# Side-chain preferences of a minibinder against a Xanthomonas STAS-like domain

The surface that the binder covers on this STAS-like domain-containing protein from Xanthomonas consists mostly of glycine-rich loops, with exposed aromatic and basic side chains and short stretches of adjoining helix. The 71-residue minibinder meets it mainly through the second of its three helices. All structures and binding effects described here are computed, and none has been measured.

Target sequence: MLTQTMKSTMFNVAKSFSRFPGGRRKDHGQFSGEEFRNKVTIPLLDSYDHVTFDLSGTVGYSSGFLDEAFGEIGKILGISEAKRRVTILAQDDPEAVETVWLRISEASAESR

Starting binder: MTKKEAFRKVLDEFRDIFLSLEDPDDKEEFVQNWPGYLIDRIEDMLGRELTDEEIEEFYEYYEEFVEELEQ

Co-folded model of the target and the binder:
């Protein structure tokens, strides 16, 4: 193979994780934000140059779920790199998109 | 806001979504997964974390609530 392109993937939360995501902590139930971070977010960012997370199709998300699932991206990458490597889609839930980016931004600012 | 008032508020929100689901399998998965979401909401309303004892108390209340809904 003479060249490689940038590796990209898309992960649909409703189809590949749960239509009914739980809360922040895995010790409070299944399909938590903590579980998502450890099994999905971090491994995908380790394996791909760009990841799209599609949040469409669930019944909703707690702020704790979104914070735990995606916020650490800010600590790992910083806000500039996160914006370059991560896309968040939510067809009819722009507040979820805003929440994710707020938490990533806050985690980036806390990280040094 | 008291703990019991927060419990009631989150279960009212849960009821609305539960009743909107058409597929029994979706209802079952929702019931199984959502206690963690509801705990997050309670903690946000109270401004503190629940203790393990309070979480056990919530699960007991939740199970009774779900039994009534499934009637």
């Amino acid at each position: 193979m003479l060249t490689q392109t940038m590796k990209s993937t898309m992960f649909n939360v409703a189809k590949s994780f749960s239509r009914f995501p739980g809360g922040r902590r895995k010790d409070h139930g299944q399909f938590s934000g903590e579980e998502f971070r450890n099994k999905v977010t971090i491994p995908l960012l380790d394996s791909y140059d760009h990841v799209t997370f599609d949040l469409s199709g669930t019944v909703g998300y707690s702020s704790g779920f979104l914070d735990e699932a995606f916020g650490e991206i800010g600590k790992i990458l910083g806000i500039s790199e996160a914006k370059r490597r991560v896309t968040i889609l939510a067809q009819d839930d722009p507040e979820a998109v805003e929440t994710v980016w707020l938490r990533i931004s806050e985690a980036s600012a806390e990280s040094r | 806001m008291t703990k019991k008032e927060a419990f009631r508020k989150v279960l009212d929100e849960f009821r609305d979504i539960f009743l909107s689901l058409e597929d029994p399998d979706d209802k079952e998965e929702f019931v199984q997964n959502w206690p963690g979401y509801l705990i997050d909401r309670i903690e946000d309303m109270l401004g503190r974390e629940l203790t393990d004892e309070e979480i056990e108390e919530f699960y007991e209340y939740y199970e009774e609530f779900v039994e009534e809904l499934e009637q």

Each round makes substitutions in the working design, the best binder so far, and is judged against it. Residues belong to the binder unless assigned to the target.

## 1. p.Trp34Phe

With p.Trp34Phe in helix 2, predicted binding is weaker. Tryptophan lies against target Phe20 and Val59 and hydrogen-bonds to the backbone of target Pro21. Phenylalanine, smaller and without a ring NH, holds no steady contact here, and the backbone hydrogen bond from Gly36 to target His28 also disappears. Trp34 stays.

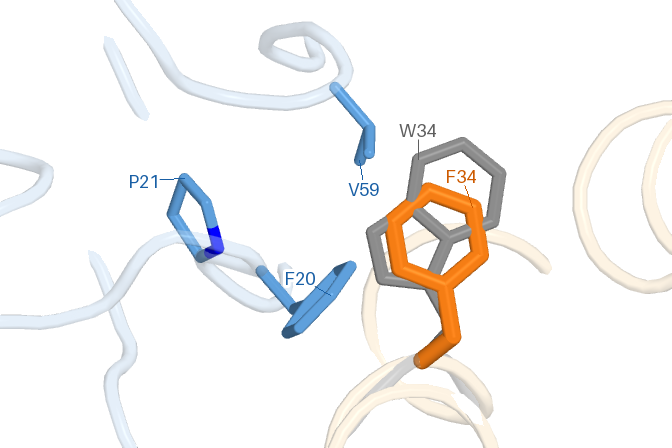
The p.Trp34Phe site beside target Phe20, Pro21 and Val59, with the old side chain gray, the new one orange and target residues blue. These views use one predicted model apiece and draw its polar contacts as dashes; the discussion ignores those that don't recur across predictions.

## 2. p.Ile39Ala and p.Glu43Leu

Together, p.Ile39Ala and p.Glu43Leu in helix 2 are predicted to destabilize the complex greatly. Ile39 rests against target His28, which Glu43 only grazes, and the variant cannot be placed with confidence. Lost nonpolar cover for the histidine is a plausible cause, but the two effects cannot be separated. Both are discarded.

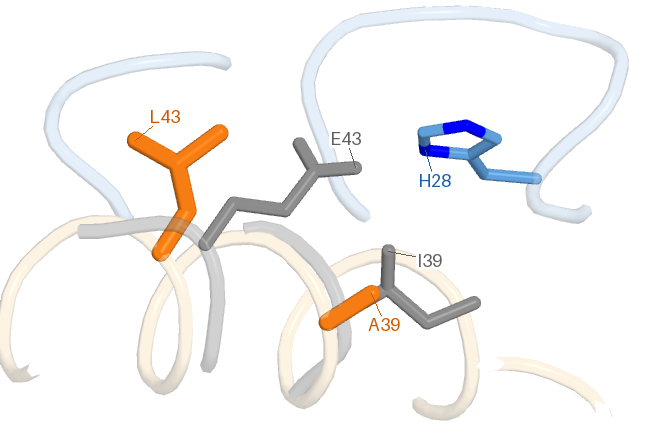
The p.Ile39Ala and p.Glu43Leu sites with target His28.

## 3. p.Asp26Ser and p.Phe30Val

The helix 2 pair p.Asp26Ser and p.Phe30Val is computed to be unfavorable. Both positions still touch target Phe20, but the salt bridge to target Arg19 becomes a hydrogen bond from neutral serine, and Glu29 loses its bond to target Ser18. The missing charge, the smaller nonpolar surface of valine, or both may be responsible. Neither is kept.

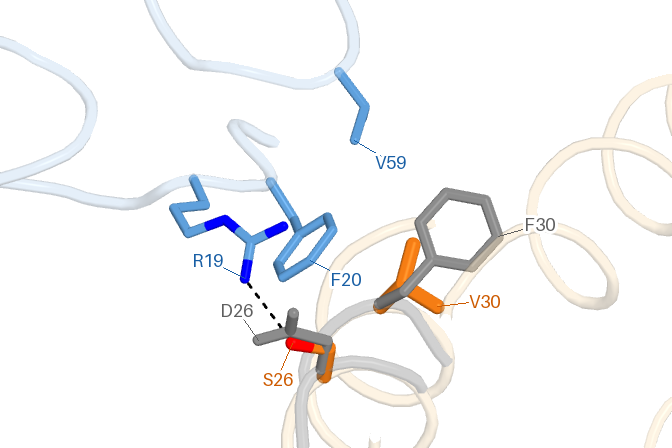
The p.Asp26Ser and p.Phe30Val sites with target Arg19, Phe20 and Val59.

## 4. p.Asn33Gln

Predicted binding is essentially unchanged by p.Asn33Gln in helix 2. The longer amide still hydrogen-bonds to target Ser18 and touches target Phe20 and Phe31, but gives up the bond to the Phe20 backbone. Contacts from Asp26 to target Phe20 and from Glu29 to target Ser18 also lapse, apparently at little net cost. Asn33 remains.

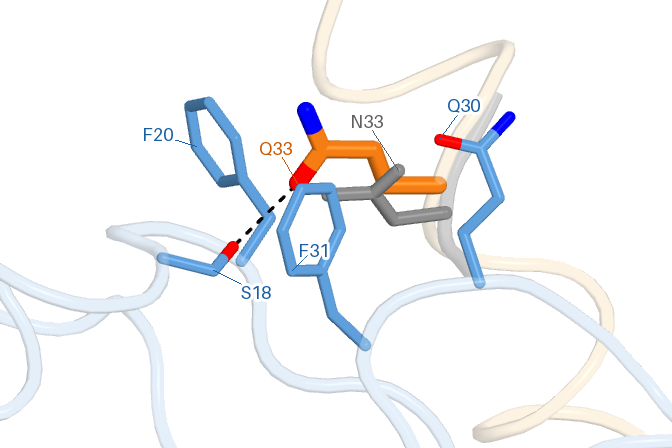
The p.Asn33Gln site with target Ser18, Phe20, Gln30 and Phe31.

## 5. p.Glu29Arg and p.Tyr59Gln

A binder carrying p.Glu29Arg in helix 2 and p.Tyr59Gln in helix 3 is predicted to bind much more weakly. Arg29 still touches target Phe20 but drops the hydrogen bond to target Ser18, and may be repelled by target Arg19. Gln59 hardly reaches target His28, whose backbone the tyrosine had hydrogen-bonded. Asn33 also loses its bond to the target Phe20 backbone. Either substitution could dominate, and both are set aside.

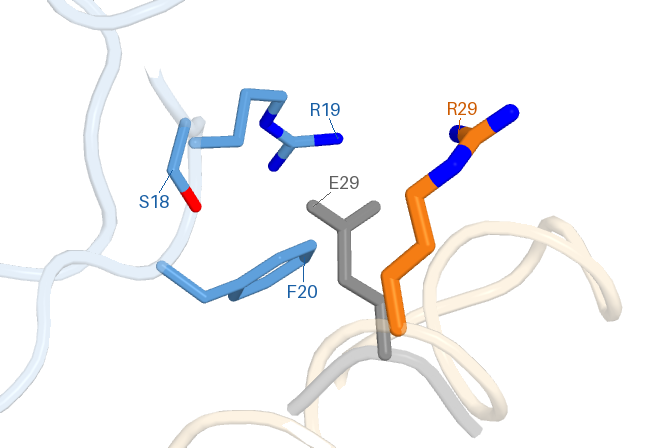
The p.Glu29Arg site with target Ser18, Arg19 and Phe20.

## 6. p.Ile39Phe

The helix 2 substitution p.Ile39Phe is predicted to destabilize the complex. Phenylalanine still meets target His28, but Gly36 and Ile55 lose their contacts with that histidine, and Tyr37 leaves target Gly22. The larger ring seems to displace its neighbors, so Ile39 is retained.

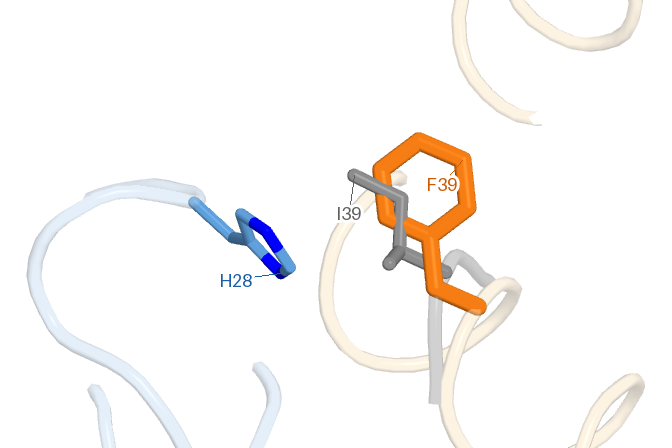
The p.Ile39Phe site with target His28.

## 7. p.Gly36Gln

Predicted binding is far weaker with p.Gly36Gln in helix 2. Glycine comes close enough to target His28 for a hydrogen bond between backbones, whereas the glutamine variant has no reliable bound arrangement. There is probably little room for a side chain here, and Gly36 stays.

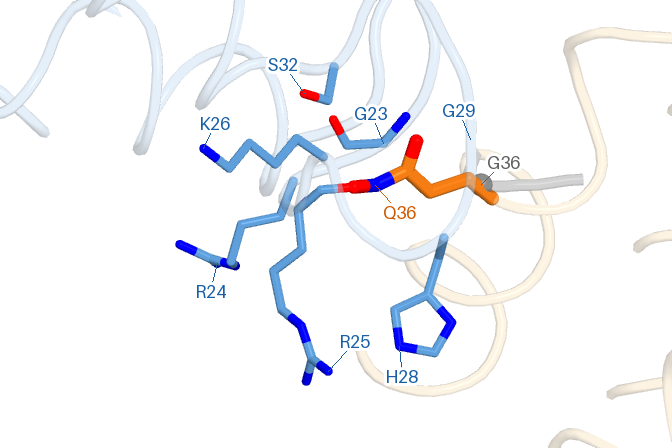
The p.Gly36Gln site with target Gly23, Arg24, His28 and Gly29.

## 8. p.Glu29Asp and p.Gly36Ile

Combining p.Glu29Asp and p.Gly36Ile in helix 2 is computed to be highly unfavorable, and leaves the binder's position uncertain. Aspartate shortens the side chain that reached target Ser18 and Phe20, while isoleucine adds branched bulk beside target His28. Crowding at position 36 would agree with round 7, although this pair does not isolate it. Neither is adopted.

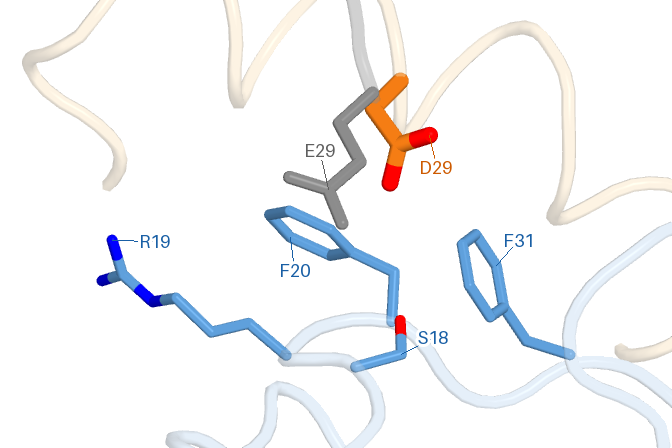
The p.Glu29Asp site with target Ser18, Arg19, Phe20 and Phe31.

## 9. p.Leu21Ala

With p.Leu21Ala, in the loop between helices 1 and 2, the binder is predicted to bind far more weakly. Leucine leans on target Phe20, and without it no dependable complex emerges. A methyl group is presumably too small to help enclose the ring. Leu21 is kept.

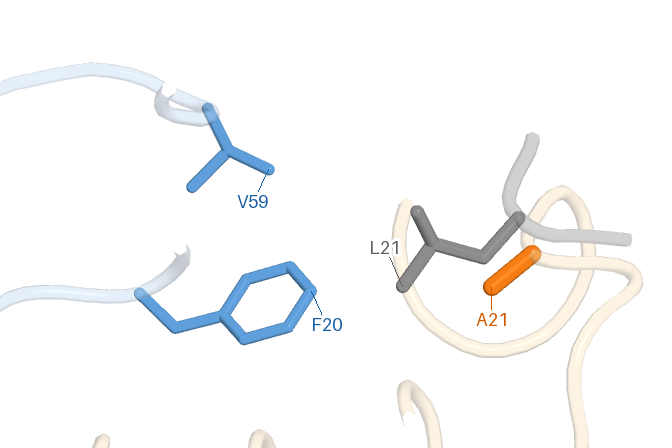
The p.Leu21Ala site with target Phe20 and Val59.

## 10. p.Asn33Asp

The substitution p.Asn33Asp in helix 2 is predicted to stabilize the complex. Aspartate keeps the hydrogen bond to target Ser18 and the contacts with target Phe20 and Phe31. It loses the bond to the Phe20 backbone, and three other links lapse: Asp26 to target Phe20, Glu29 to target Ser18, and Gly36 to target His28. These contacts do not explain the gain, though a negative charge may suit the arginine-bearing target loop. Asp33 enters the working design.

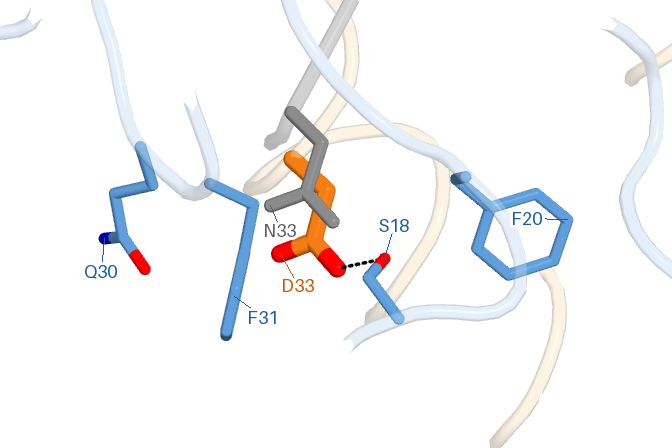
The p.Asn33Asp site with target Ser18, Phe20, Gln30 and Phe31.

## 11. p.Asp26Glu and p.Asp33Tyr

When p.Asp26Glu and p.Asp33Tyr are made together in helix 2, predicted binding is much weaker, with no trustworthy placement of the binder. The first lengthens the acid paired with target Arg19. The second puts a large ring where a compact acid bonded to target Ser18, possibly crowding target Phe20 and Phe31. Their shares are unresolved, and both aspartates remain.

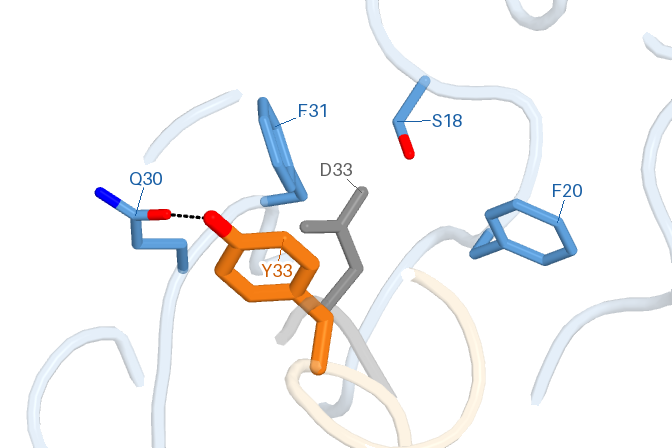
The p.Asp33Tyr site with target Ser18, Phe20, Gln30 and Phe31.

## 12. p.Glu29Gln and p.Trp34Phe

With p.Glu29Gln and p.Trp34Phe in helix 2, the binder is predicted to bind more tightly. Gln29 touches target Phe20 as glutamate did. Phe34 lacks the hydrogen bond to target Pro21 but now holds against target Phe20 and Val59, unlike in round 1. Its fit therefore appears to depend on its neighbors, now Gln29 and Asp33, and removing one acid near another might also help. Neither substitution can be credited alone, and both are carried forward.

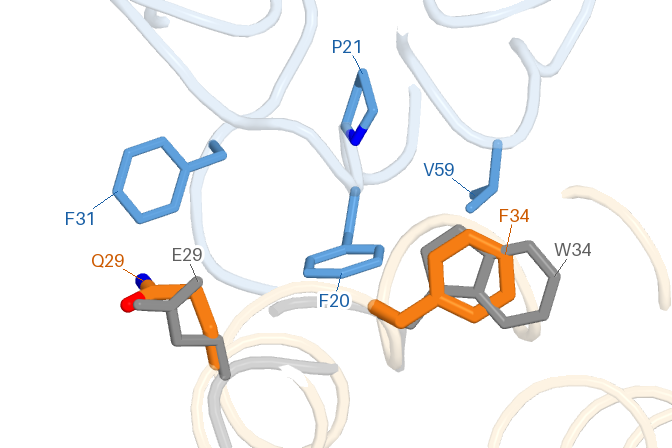
The p.Trp34Phe and p.Glu29Gln sites with target Phe20, Pro21, Phe31 and Val59.

## 13. p.Phe30Glu

The helix 2 substitution p.Phe30Glu is predicted to destabilize the complex severely. Phe30 lies against target Phe20, and the glutamate variant yields no confident model of binding. A carboxylate is probably costly to bury in this nonpolar cluster. Phe30 stays.

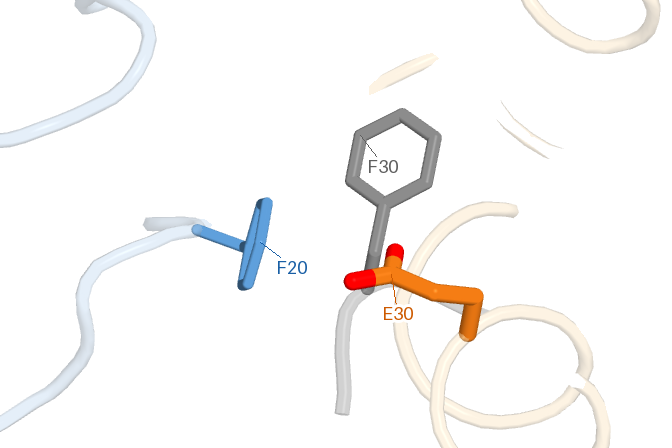
The p.Phe30Glu site with target Phe20.

## 14. p.Asp26Glu

On its own, p.Asp26Glu in helix 2 is computed to be unfavorable. Glutamate preserves the salt bridge to target Arg19 and even adds packing against it, so the contacts do not account for the decline. The longer chain may pay more to be held still. This milder result suggests that Tyr33 contributed in round 11, although the background differs. Asp26 is retained.

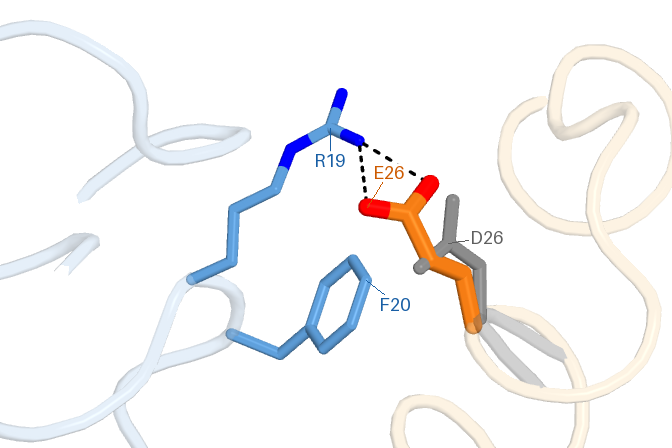
The p.Asp26Glu site with target Arg19 and Phe20.

## 15. p.Tyr37Gln

Predicted binding is stronger with p.Tyr37Gln in helix 2. Glutamine keeps the tyrosine's contacts with target Gly22, Tyr61 and Ser62 and adds hydrogen bonds to the backbones of target Pro21 and Gly60. Ile17 in helix 1 also regains its starting contact with target Val59. A slender amide seems well suited to the exposed peptide groups of these two loops. Gln37 joins the working design.

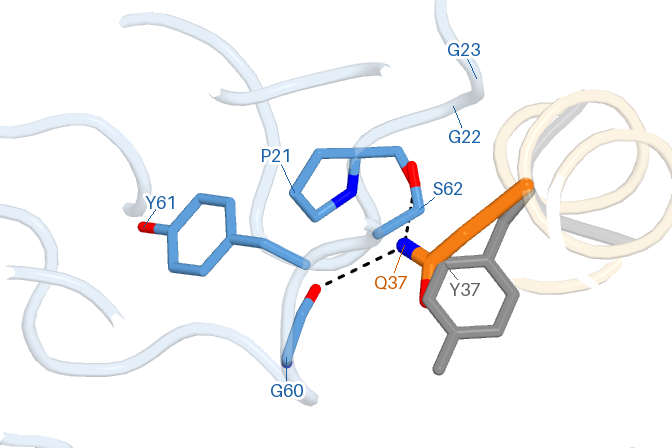
The p.Tyr37Gln site with target Pro21, Gly22, Gly60, Tyr61 and Ser62.

## 16. p.Asp40Tyr

A binder with p.Asp40Tyr in helix 2 is predicted to bind much more weakly. Aspartate nestles against target Gly23, Arg24 and Ser62, hydrogen-bonding to the Arg24 backbone and to Ser62. With tyrosine, the bound geometry is uncertain. The ring probably neither fits nor replaces those bonds, and Asp40 stays.

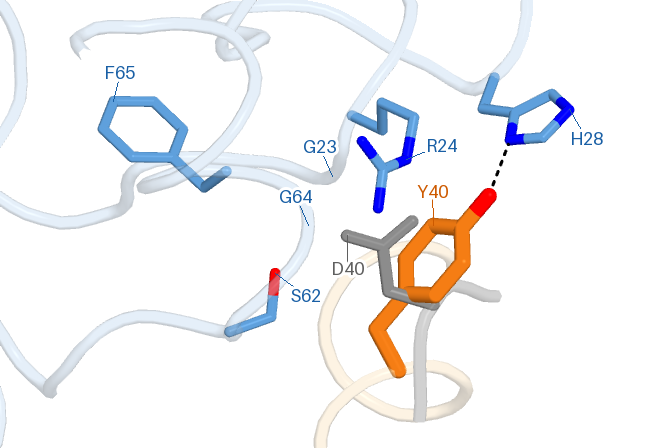
The p.Asp40Tyr site with target Gly23, Arg24, His28 and Ser62.

## 17. p.Asp40Thr

At the same position, p.Asp40Thr is computed to be strongly unfavorable, again without a reliable complex. Threonine is small, so excess bulk cannot be the whole explanation at this site. Both replacements remove the carboxylate, suggesting that its charge and its bonds to target Arg24 and Ser62 are what matter. Asp40 is kept.

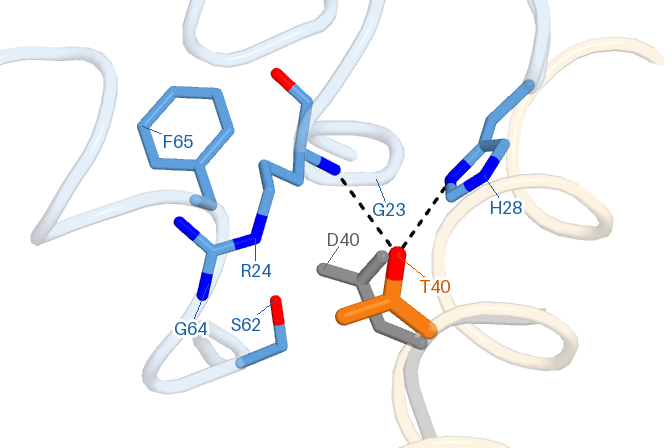
The p.Asp40Thr site with target Gly23, Arg24, His28 and Ser62.

## What the target wants from a binder

The best design overall comes from round 15 and carries p.Glu29Gln, p.Asn33Asp, p.Trp34Phe and p.Tyr37Gln. Its predicted binding is far stronger than that of the starting binder, and its interface is modelled with confidence.

Final binder: MTKKEAFRKVLDEFRDIFLSLEDPDDKEQFVQDFPGQLIDRIEDMLGRELTDEEIEEFYEYYEEFVEELEQ

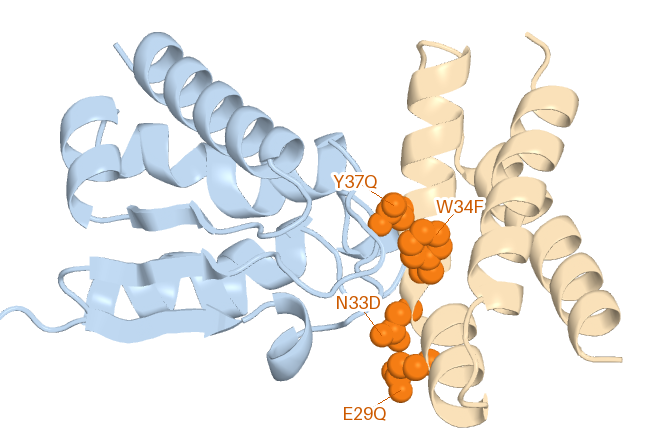
The whole final complex, with the target pale blue, the binder pale orange and side chains that differ from the start as orange spheres.

The predictions favor nonpolar cover for target Phe20 and Val59, supplied by Leu21, Phe30, Phe34 and the untested Ile17. Phenylalanine at 34 is favored only alongside Gln29 and Asp33. Around this cluster they favor short acids: Asp26 for target Arg19, Asp33 for target Ser18, and Asp40 for target Ser62 and the Arg24 backbone. Position 37 does better with an amide that bonds to both target loops. At target His28, the preferred arrangement is glycine at 36 and a mid-sized aliphatic residue at 39, with Ile55 and Tyr59 also in contact.

The predictions argue against shrinking Leu21, placing an acid at 30, lengthening Asp26, adding bulk at 36 or 39, and giving up the carboxylate at 40.